# Antibody recognition of a Comamonas DUF6471 domain-containing protein

Target, the DUF6471 domain-containing protein: MEPDWEDQARTIIRVELVRARVNYKELAWRFEQMGIQETAANLSNKVARGRFSFAFFLQCMTAIGVTVVDINGAVNGALLMKVPEGDN

Starting antibody Fv, with heavy (HC) and light (LC) variable domains each numbered sequentially: VH: EVKLVESGGGLVKPGGSLKLSCAASGFNFGLYSMSWIRQTPEKRLEWVATIALSGKKTYYPDSVKGRFTISKDNARNTLYLQMSSLRSGDTALYYCTRLDIFERAFYVWGQGTTVTVSS VL: DVLMTQTPLSLPVSLGDQASISCRSSQSLDEEEGNTYLEWYLQKPGQSPKLLIYKVSNRASGVPDRFSGSGSGTDFTLKISRVEAEDLGVYYCFQSQDNSLTFGSGTKLEIK

A model of the two together, with the target as the first chain:
Amino acid sequence: MEPDWEDQARTIIRVELVRARVNYKELAWRFEQMGIQETAANLSNKVARGRFSFAFFLQCMTAIGVTVVDINGAVNGALLMKVPEGDN
Amino acid sequence: EVKLVESGGGLVKPGGSLKLSCAASGFNFGLYSMSWIRQTPEKRLEWVATIALSGKKTYYPDSVKGRFTISKDNARNTLYLQMSSLRSGDTALYYCTRLDIFERAFYVWGQGTTVTVSS
Amino acid sequence: DVLMTQTPLSLPVSLGDQASISCRSSQSLDEEEGNTYLEWYLQKPGQSPKLLIYKVSNRASGVPDRFSGSGSGTDFTLKISRVEAEDLGVYYCFQSQDNSLTFGSGTKLEIK
Repeated sequence: MEPDWEDQARTIIRVELVRARVNYKELAWRFEQMGIQETAANLSNKVARGRFSFAFFLQCMTAIGVTVVDINGAVNGALLMKVPEGDN
Repeated sequence: EVKLVESGGGLVKPGGSLKLSCAASGFNFGLYSMSWIRQTPEKRLEWVATIALSGKKTYYPDSVKGRFTISKDNARNTLYLQMSSLRSGDTALYYCTRLDIFERAFYVWGQGTTVTVSS
Repeated sequence: DVLMTQTPLSLPVSLGDQASISCRSSQSLDEEEGNTYLEWYLQKPGQSPKLLIYKVSNRASGVPDRFSGSGSGTDFTLKISRVEAEDLGVYYCFQSQDNSLTFGSGTKLEIK
């Protein structure tokens, strides 16, 4: 089964938002502090699509205060749960 | 050492104008949102103005909107508060503060500069 | 505007006592899937306010663990487990959940 790369991309941002307890209203306010005009609704839609630019990803991580993202945890968790034990 | 030093306070008649300055040192001034908070003679703390770290957005309570203008000069590491149409209710000790946008908290405060509005 | 009501306005204590200060907001500061931006500041005599607690319960750097914050909704509490002389001063709660950034009226912690 091929990974859904768009789902993995959106999941990374959503996980970091949950960990930091930053909802889209707060994310929009932080974007405004950074000089980037976005609405909570537009941010939510952009994340949900999973087709956002790497620049947008960096803006999100900066606004949340995240400097390190563990892609192994998210990817390995999703992929390994679909593969029988011992096939890693 | 992170430091904020306010200046420019004084005695002003009602309807007058005054410009406060806040000299910042020990941190990258251009990377922080900044605020003015005042303490009234009754010891109440009141938020007065915030400028976003980008310098592109400013925020004010209704009590000062249209009368006060916050600005920052990143080349001089200085925050300003231009006050006009001053009223007796604006009498206070004015603090310069650094806003942490991740916690929405004021970690760094100056010592304040006193503004007295009196006939 | 969100009104912040502190009680008591004056809190006399003996050194070593436990102290508790209440802060009540006129509307809930809870936010779905968000943080509650409720803070406590201490202003010692002749000094500027200093941050003690942010986001309800997190101690700022250098704040002793005898200080703890708790609460949700409209009701928030600052506790000091063993009051020391350096803890005397005026305590303010503060909220920045909406555009009406507001402080409580203050609670003066003083020796009996």

All structures and binding outcomes here come from prediction, not measurement.

## Round 1

HC p.Leu99Phe/LC p.Glu31Arg leaves predicted binding essentially unchanged from the starting design, which remains the parent. The larger HC Phe99 rests against target Trp29, which leucine only grazes. The charge reversal in CDR-L1 removes a salt bridge to target Lys25, and HC Ser33 loses its hydrogen bond to target Gln33. Gains and losses may cancel.

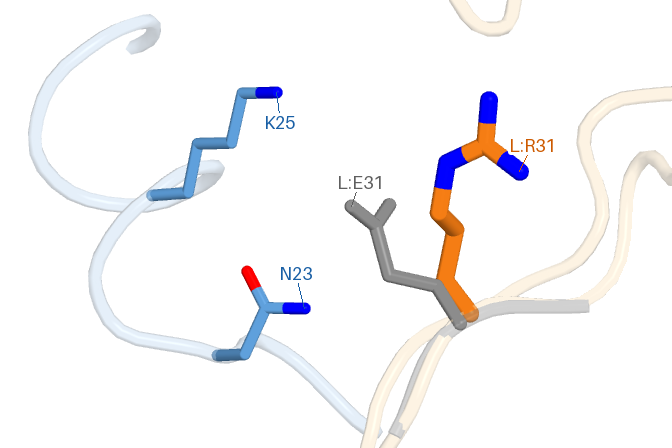
LC p.Glu31Arg near target Asn23 and Lys25, with the old side chain gray, the new one orange and target residues blue. Dashes in these pictures mark polar contacts in a single prediction; the text goes by what most predictions agree on, which may be fewer bonds.

## Round 2

With HC p.Leu53Gln/LC p.Asn35Trp, predicted binding is again comparable, and the parent stays. HC Gln53 preserves packing on target Gln33 and Met34, gaining a backbone bond to Gln33 as HC Ser54 loses one. LC Trp35 still hydrogen-bonds to the target Ala20 backbone, while packing against target Arg21 replaces asparagine's bonds there.

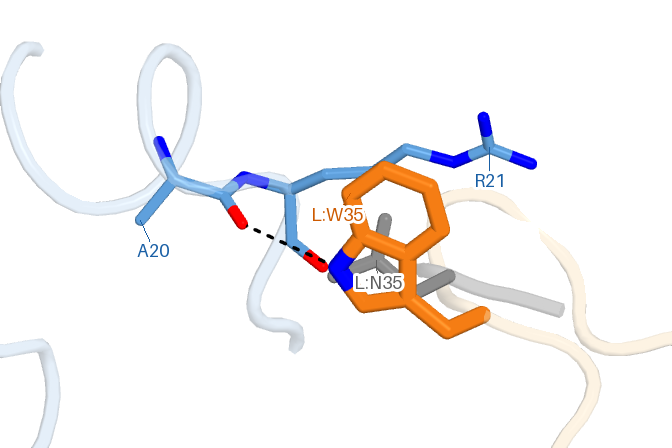
LC p.Asn35Trp beside target Ala20 and Arg21.

## Round 3

HC p.Tyr59Arg/LC p.Asn35Pro is predicted to bind far more weakly and is discarded. No reliable complex emerges, so only the old contacts offer clues. HC Tyr59 both packs against and hydrogen-bonds to target Glu32 and Gln33, a role flexible arginine may fill poorly. Proline lacks the hydrogen-bond donors that LC Asn35 offers the target backbone.

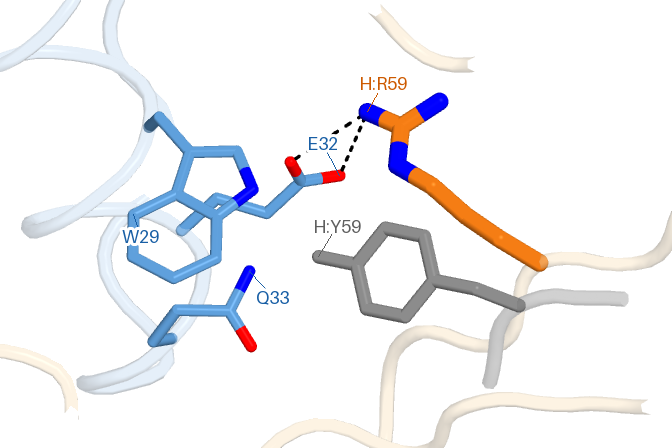
HC p.Tyr59Arg with target Trp29, Glu32 and Gln33.

## Round 4

The HC p.Ser54Val/LC p.Asn35Ile variant is predicted to bind much more weakly than the parent. HC Val54 keeps its backbone bond and adds packing on target Met34 and Gly35, while HC Lys57 gains a salt bridge to target Glu32. LC Ile35, however, merely packs on target Arg21. Unlike tryptophan, it retains none of asparagine's hydrogen bonds, a plausible cause of the decline.

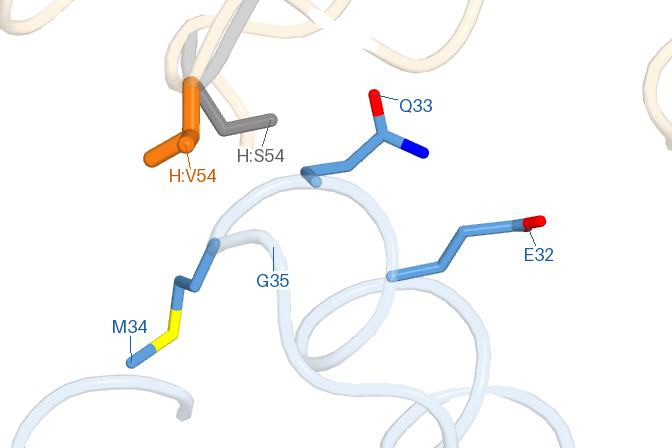
HC p.Ser54Val alongside target Glu32, Gln33, Met34 and Gly35.

## Round 5

For HC p.Tyr59Asn/LC p.Tyr37Asp, the prediction is far weaker binding, and the parent stands. The complex cannot be placed with confidence. Both short replacements probably lack tyrosine's reach. LC Tyr37 hydrogen-bonds to target Glu26 and Arg30, and aspartate would also bring negative charge toward Glu26.

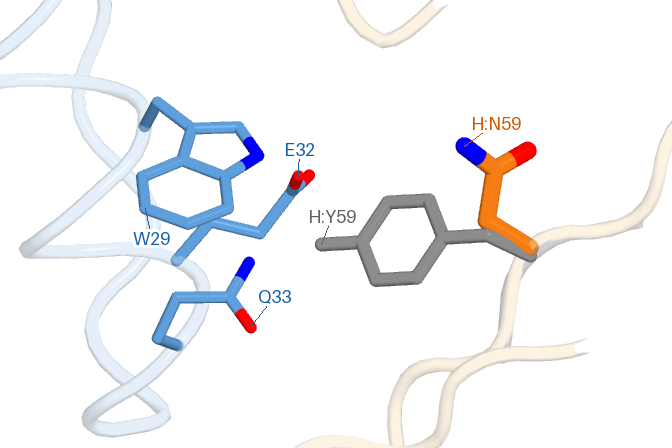
HC p.Tyr59Asn overlaid on the parent's pose, with target Trp29, Glu32 and Gln33.

## Round 6

HC p.Phe102Trp/LC p.Gly34Thr is predicted to bind more tightly and becomes the parent. In CDR-H3, HC Trp102 keeps the backbone bond to target Arg30 and gives up packing on target Ile64, but adds hydrogen bonds to the target backbone at Thr62 and Ala63. LC Thr34 adds a bond to the target Arg21 backbone and packs on target Asn23, whose backbone now pairs with LC Glu33. Both new side chains supply a donor that was absent, and either could be responsible.

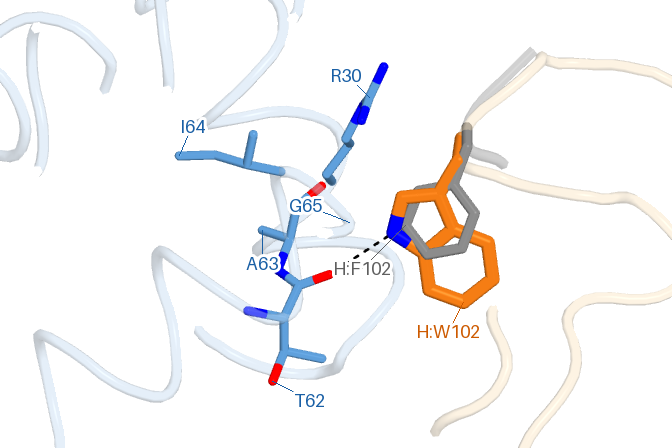
HC p.Phe102Trp among target Arg30, Thr62, Ala63, Ile64 and Gly65.

## Round 7

Although chemically conservative, HC p.Lys57Arg/HC p.Ile101Val is predicted to bind far more weakly and is dropped. HC Arg57 forms a salt bridge with target Glu32, and the smaller HC Val101 still packs on target Trp29 and Gln33. HC Tyr59 loses its hydrogen bond to Gln33, but the contacts hardly explain so large a decline.

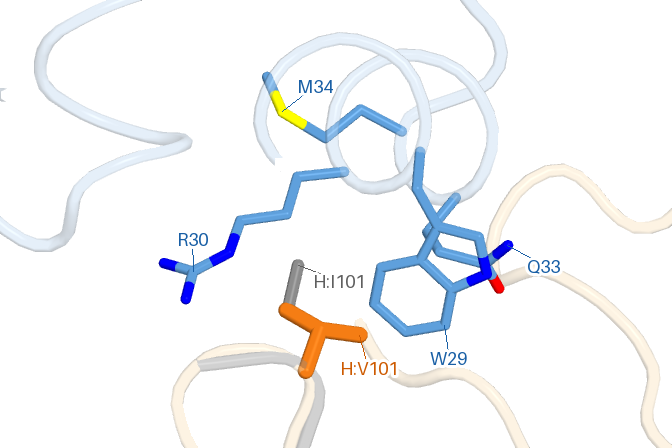
HC p.Ile101Val facing target Trp29, Arg30, Gln33 and Met34.

## Round 8

The next variant, HC p.Glu103Asp/LC p.Glu32Pro, is predicted to bind more tightly and takes over as parent. The contacts do not show why: neither acid at HC 103 consistently touches the target, and LC Pro32 keeps the same backbone bond to target Asn23. Proline may stiffen CDR-L1 in a suitable shape.

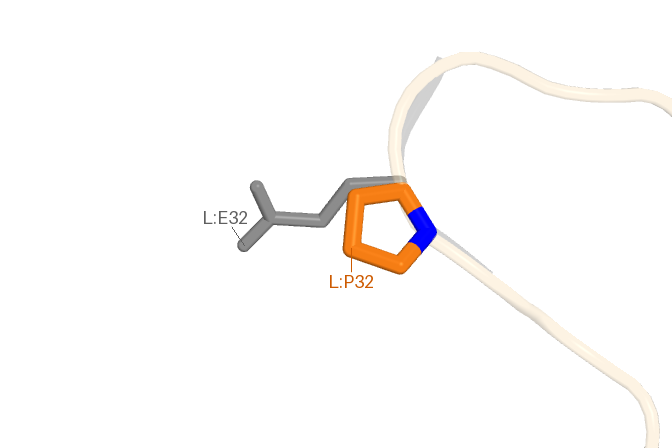
LC p.Glu32Pro, with no target residue near enough to be drawn.

## Round 9

HC p.Trp102Tyr/HC p.Arg104Tyr is predicted to bind much more weakly, so the parent is retained. HC Tyr102 keeps the bond to the target Thr62 backbone, loses that to Ala63 and packs on target Ile64. HC Tyr104 still lies against target Trp29 but cannot form arginine's salt bridge to target Glu26. That lost charge pair is the likelier cause, although HC Ser33 also releases target Gln33.

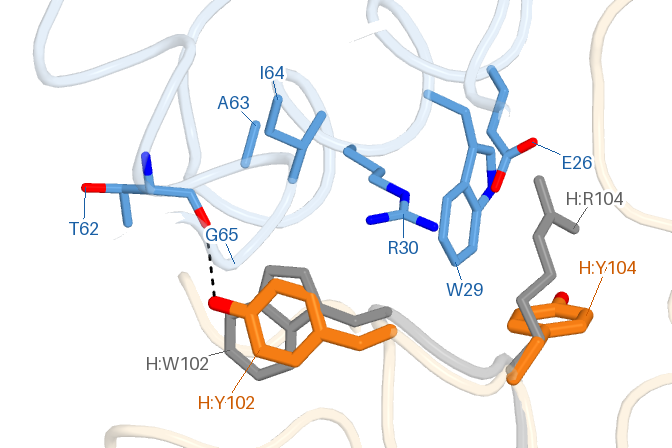
HC p.Trp102Tyr/HC p.Arg104Tyr with target Glu26, Trp29, Arg30 and Thr62 through Gly65.

## Round 10

Carrying HC p.Ser33Arg/HC p.Ser54Arg, the antibody is predicted to bind more weakly, and the pair is set aside. HC Arg33 still hydrogen-bonds to target Gln33 and adds packing. HC Arg54 loses serine's backbone bond to Gln33, only brushing target Met34 and Gly35, while HC Ile101 shifts from target Trp29 to Met34. Two long side chains may crowd this helix end.

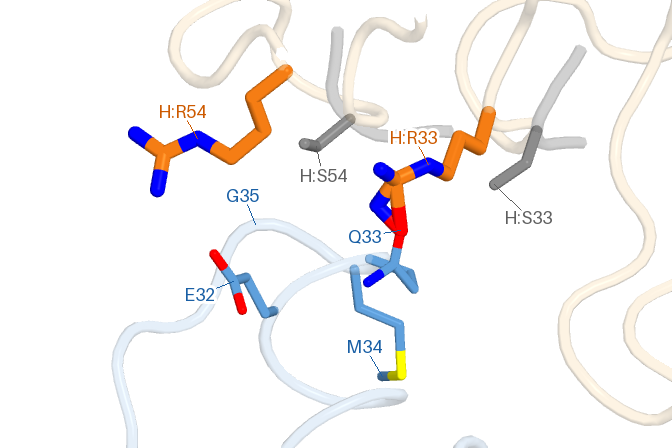
HC p.Ser33Arg/HC p.Ser54Arg around target Glu32, Gln33, Met34 and Gly35.

## Round 11

LC p.Pro32Asp/LC p.Thr34Met is predicted to bind far more weakly than the parent, which stays. LC Asp32 and LC Glu33 both lose their backbone bonds to target Asn23, and the salt bridge to target Lys25 passes from LC Glu31 to LC Glu33. LC Met34 packs on target Arg21 but lacks threonine's hydrogen-bonding hydroxyl. The loop appears to slip out of register.

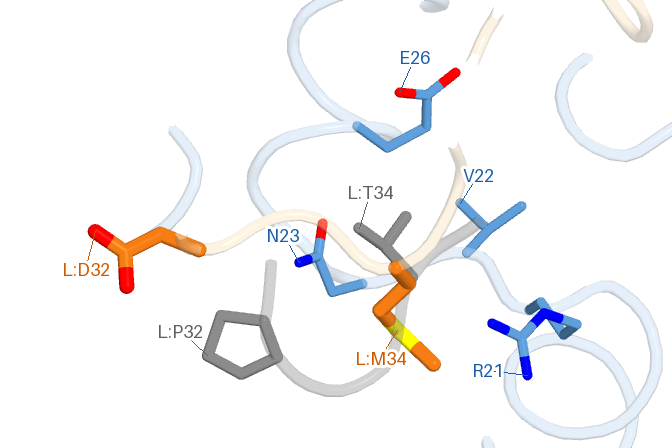
LC p.Pro32Asp/LC p.Thr34Met near target Arg21, Val22, Asn23 and Glu26.

## Round 12

Predicted binding holds steady with HC p.Ala52Gly/LC p.Pro32Val, and the parent is kept. Without its methyl group, HC 52 scarcely reaches target Gln33, though HC Leu99 gains packing on target Trp29. LC Val32 preserves the backbone bond to target Asn23, suggesting that proline is not essential.

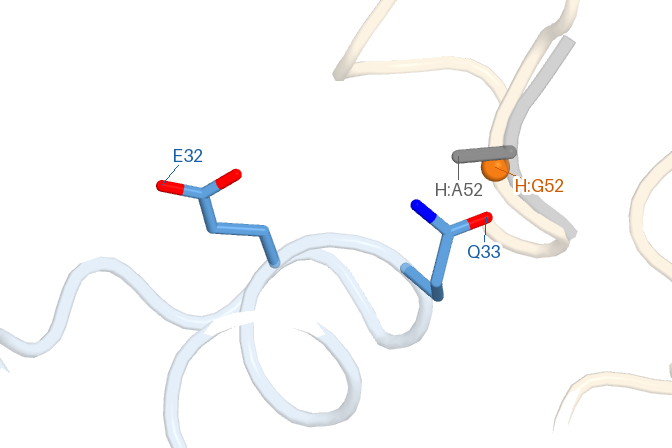
HC p.Ala52Gly beside target Glu32 and Gln33.

## Round 13

HC p.Arg104Ile/LC p.Thr34Glu is predicted to bind far more weakly and goes no further. The bound arrangement is uncertain. Isoleucine cannot replace the HC Arg104 salt bridge to target Glu26, and LC Glu34 would exchange a hydrogen-bond donor for negative charge near that same acid.

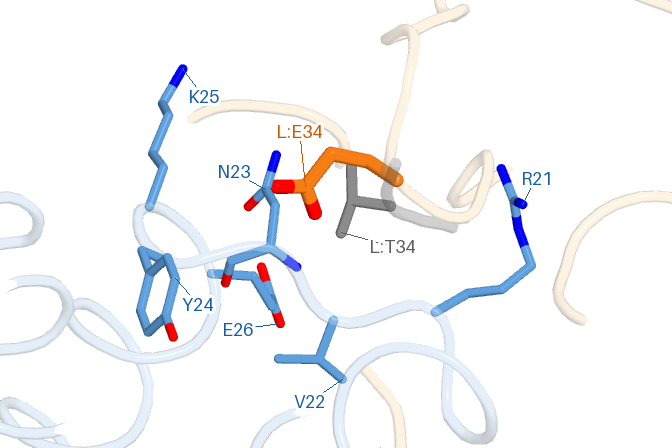
LC p.Thr34Glu overlaid on the parent's pose, with target Arg21 through Glu26.

## Round 14

The combination HC p.Ala52His/HC p.Leu53Glu is predicted to bind more weakly and is not kept. HC Glu53 preserves leucine's contacts, and HC His52 adds hydrogen bonds to target Gln33 and the target Glu32 backbone. Yet HC Ser54 and HC Tyr59 both lose their bonds to Gln33, suggesting that the larger ring disrupts an established CDR-H2 network.

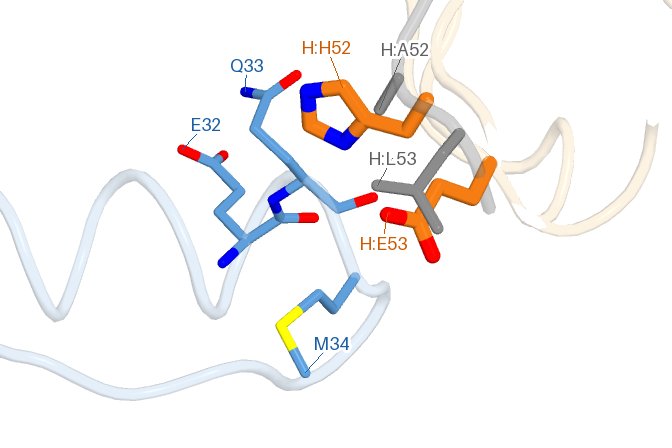
HC p.Ala52His/HC p.Leu53Glu against target Glu32, Gln33 and Met34.

## Round 15

With HC p.Ser54Arg/HC p.Ile101Pro, much weaker binding is predicted, and the parent remains. HC Arg54 again forfeits the backbone bond to target Gln33. HC Pro101 packs on target Trp29 but, unlike isoleucine, misses Gln33, so that residue loses support from two loops.

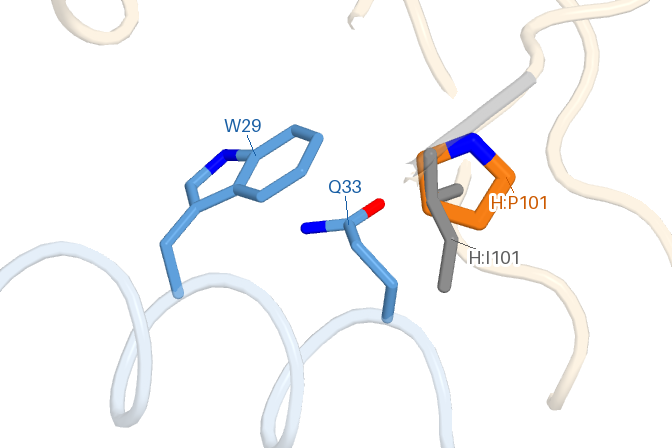
HC p.Ile101Pro with target Trp29 and Gln33.

## Round 16

HC p.Ser33Ile/HC p.Trp102Tyr is predicted to bind more tightly and becomes the parent. In CDR-H1, HC Ile33 trades serine's hydrogen bond for packing on target Trp29 and Gln33, and HC Ile101 gains contact with target Arg30. HC Tyr102 bonds to the target Thr62 backbone and lies across Ala63, Ile64 and Gly65. These gains apparently outweigh a lost salt bridge between HC Lys57 and target Glu32. Tyrosine's success here points further toward the HC Arg104 mutation as the problem in round 9.

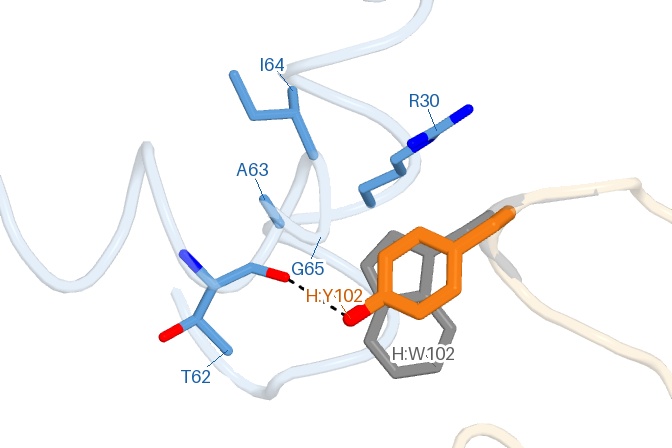
HC p.Trp102Tyr among target Arg30, Thr62, Ala63, Ile64 and Gly65.

## The resulting design

The best design carries HC p.Ser33Ile/HC p.Phe102Tyr/HC p.Glu103Asp/LC p.Glu32Pro/LC p.Gly34Thr. It has a confidently modelled interface and is predicted to bind far more tightly than the starting antibody.

Final sequence: VH: EVKLVESGGGLVKPGGSLKLSCAASGFNFGLYIMSWIRQTPEKRLEWVATIALSGKKTYYPDSVKGRFTISKDNARNTLYLQMSSLRSGDTALYYCTRLDIYDRAFYVWGQGTTVTVSS VL: DVLMTQTPLSLPVSLGDQASISCRSSQSLDEPETNTYLEWYLQKPGQSPKLLIYKVSNRASGVPDRFSGSGSGTDFTLKISRVEAEDLGVYYCFQSQDNSLTFGSGTKLEIK

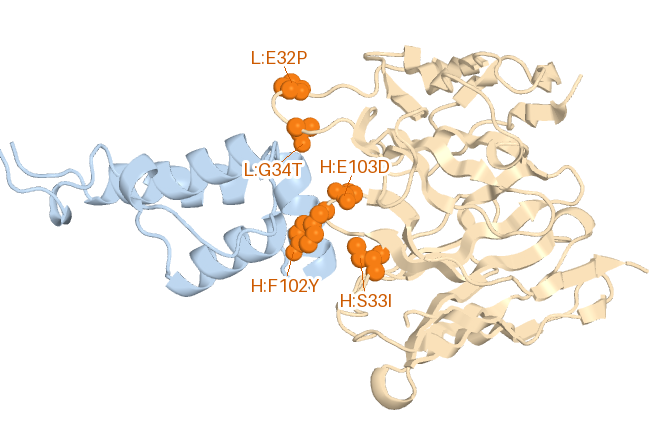
The final complex, with the target pale blue, the antibody pale orange and side chains that differ from the start as orange spheres.

## What the target asks of a binder

Because mutations come in pairs, individual preferences remain inferences. Around target Trp29, Glu32 and Gln33, the predictions favor branched hydrophobic side chains at HC 33 and HC 101, small residues at HC 52 and HC 54, and tyrosine at HC 59. Target Thr62 through Gly65 suits an aromatic hydrogen-bond donor at HC 102, and target Glu26 is well served by HC Arg104 and LC Tyr37.

Along target Ala20 through Asn23, the predictions favor backbone recognition: donors such as LC Thr34 and LC Asn35, with proline or valine at LC 32. They disfavor removing the charge at HC 104, placing acids near target Glu26, losing hydrogen-bond donors at LC 34 or LC 35, and adding bulk around target Gln33 at the expense of existing bonds.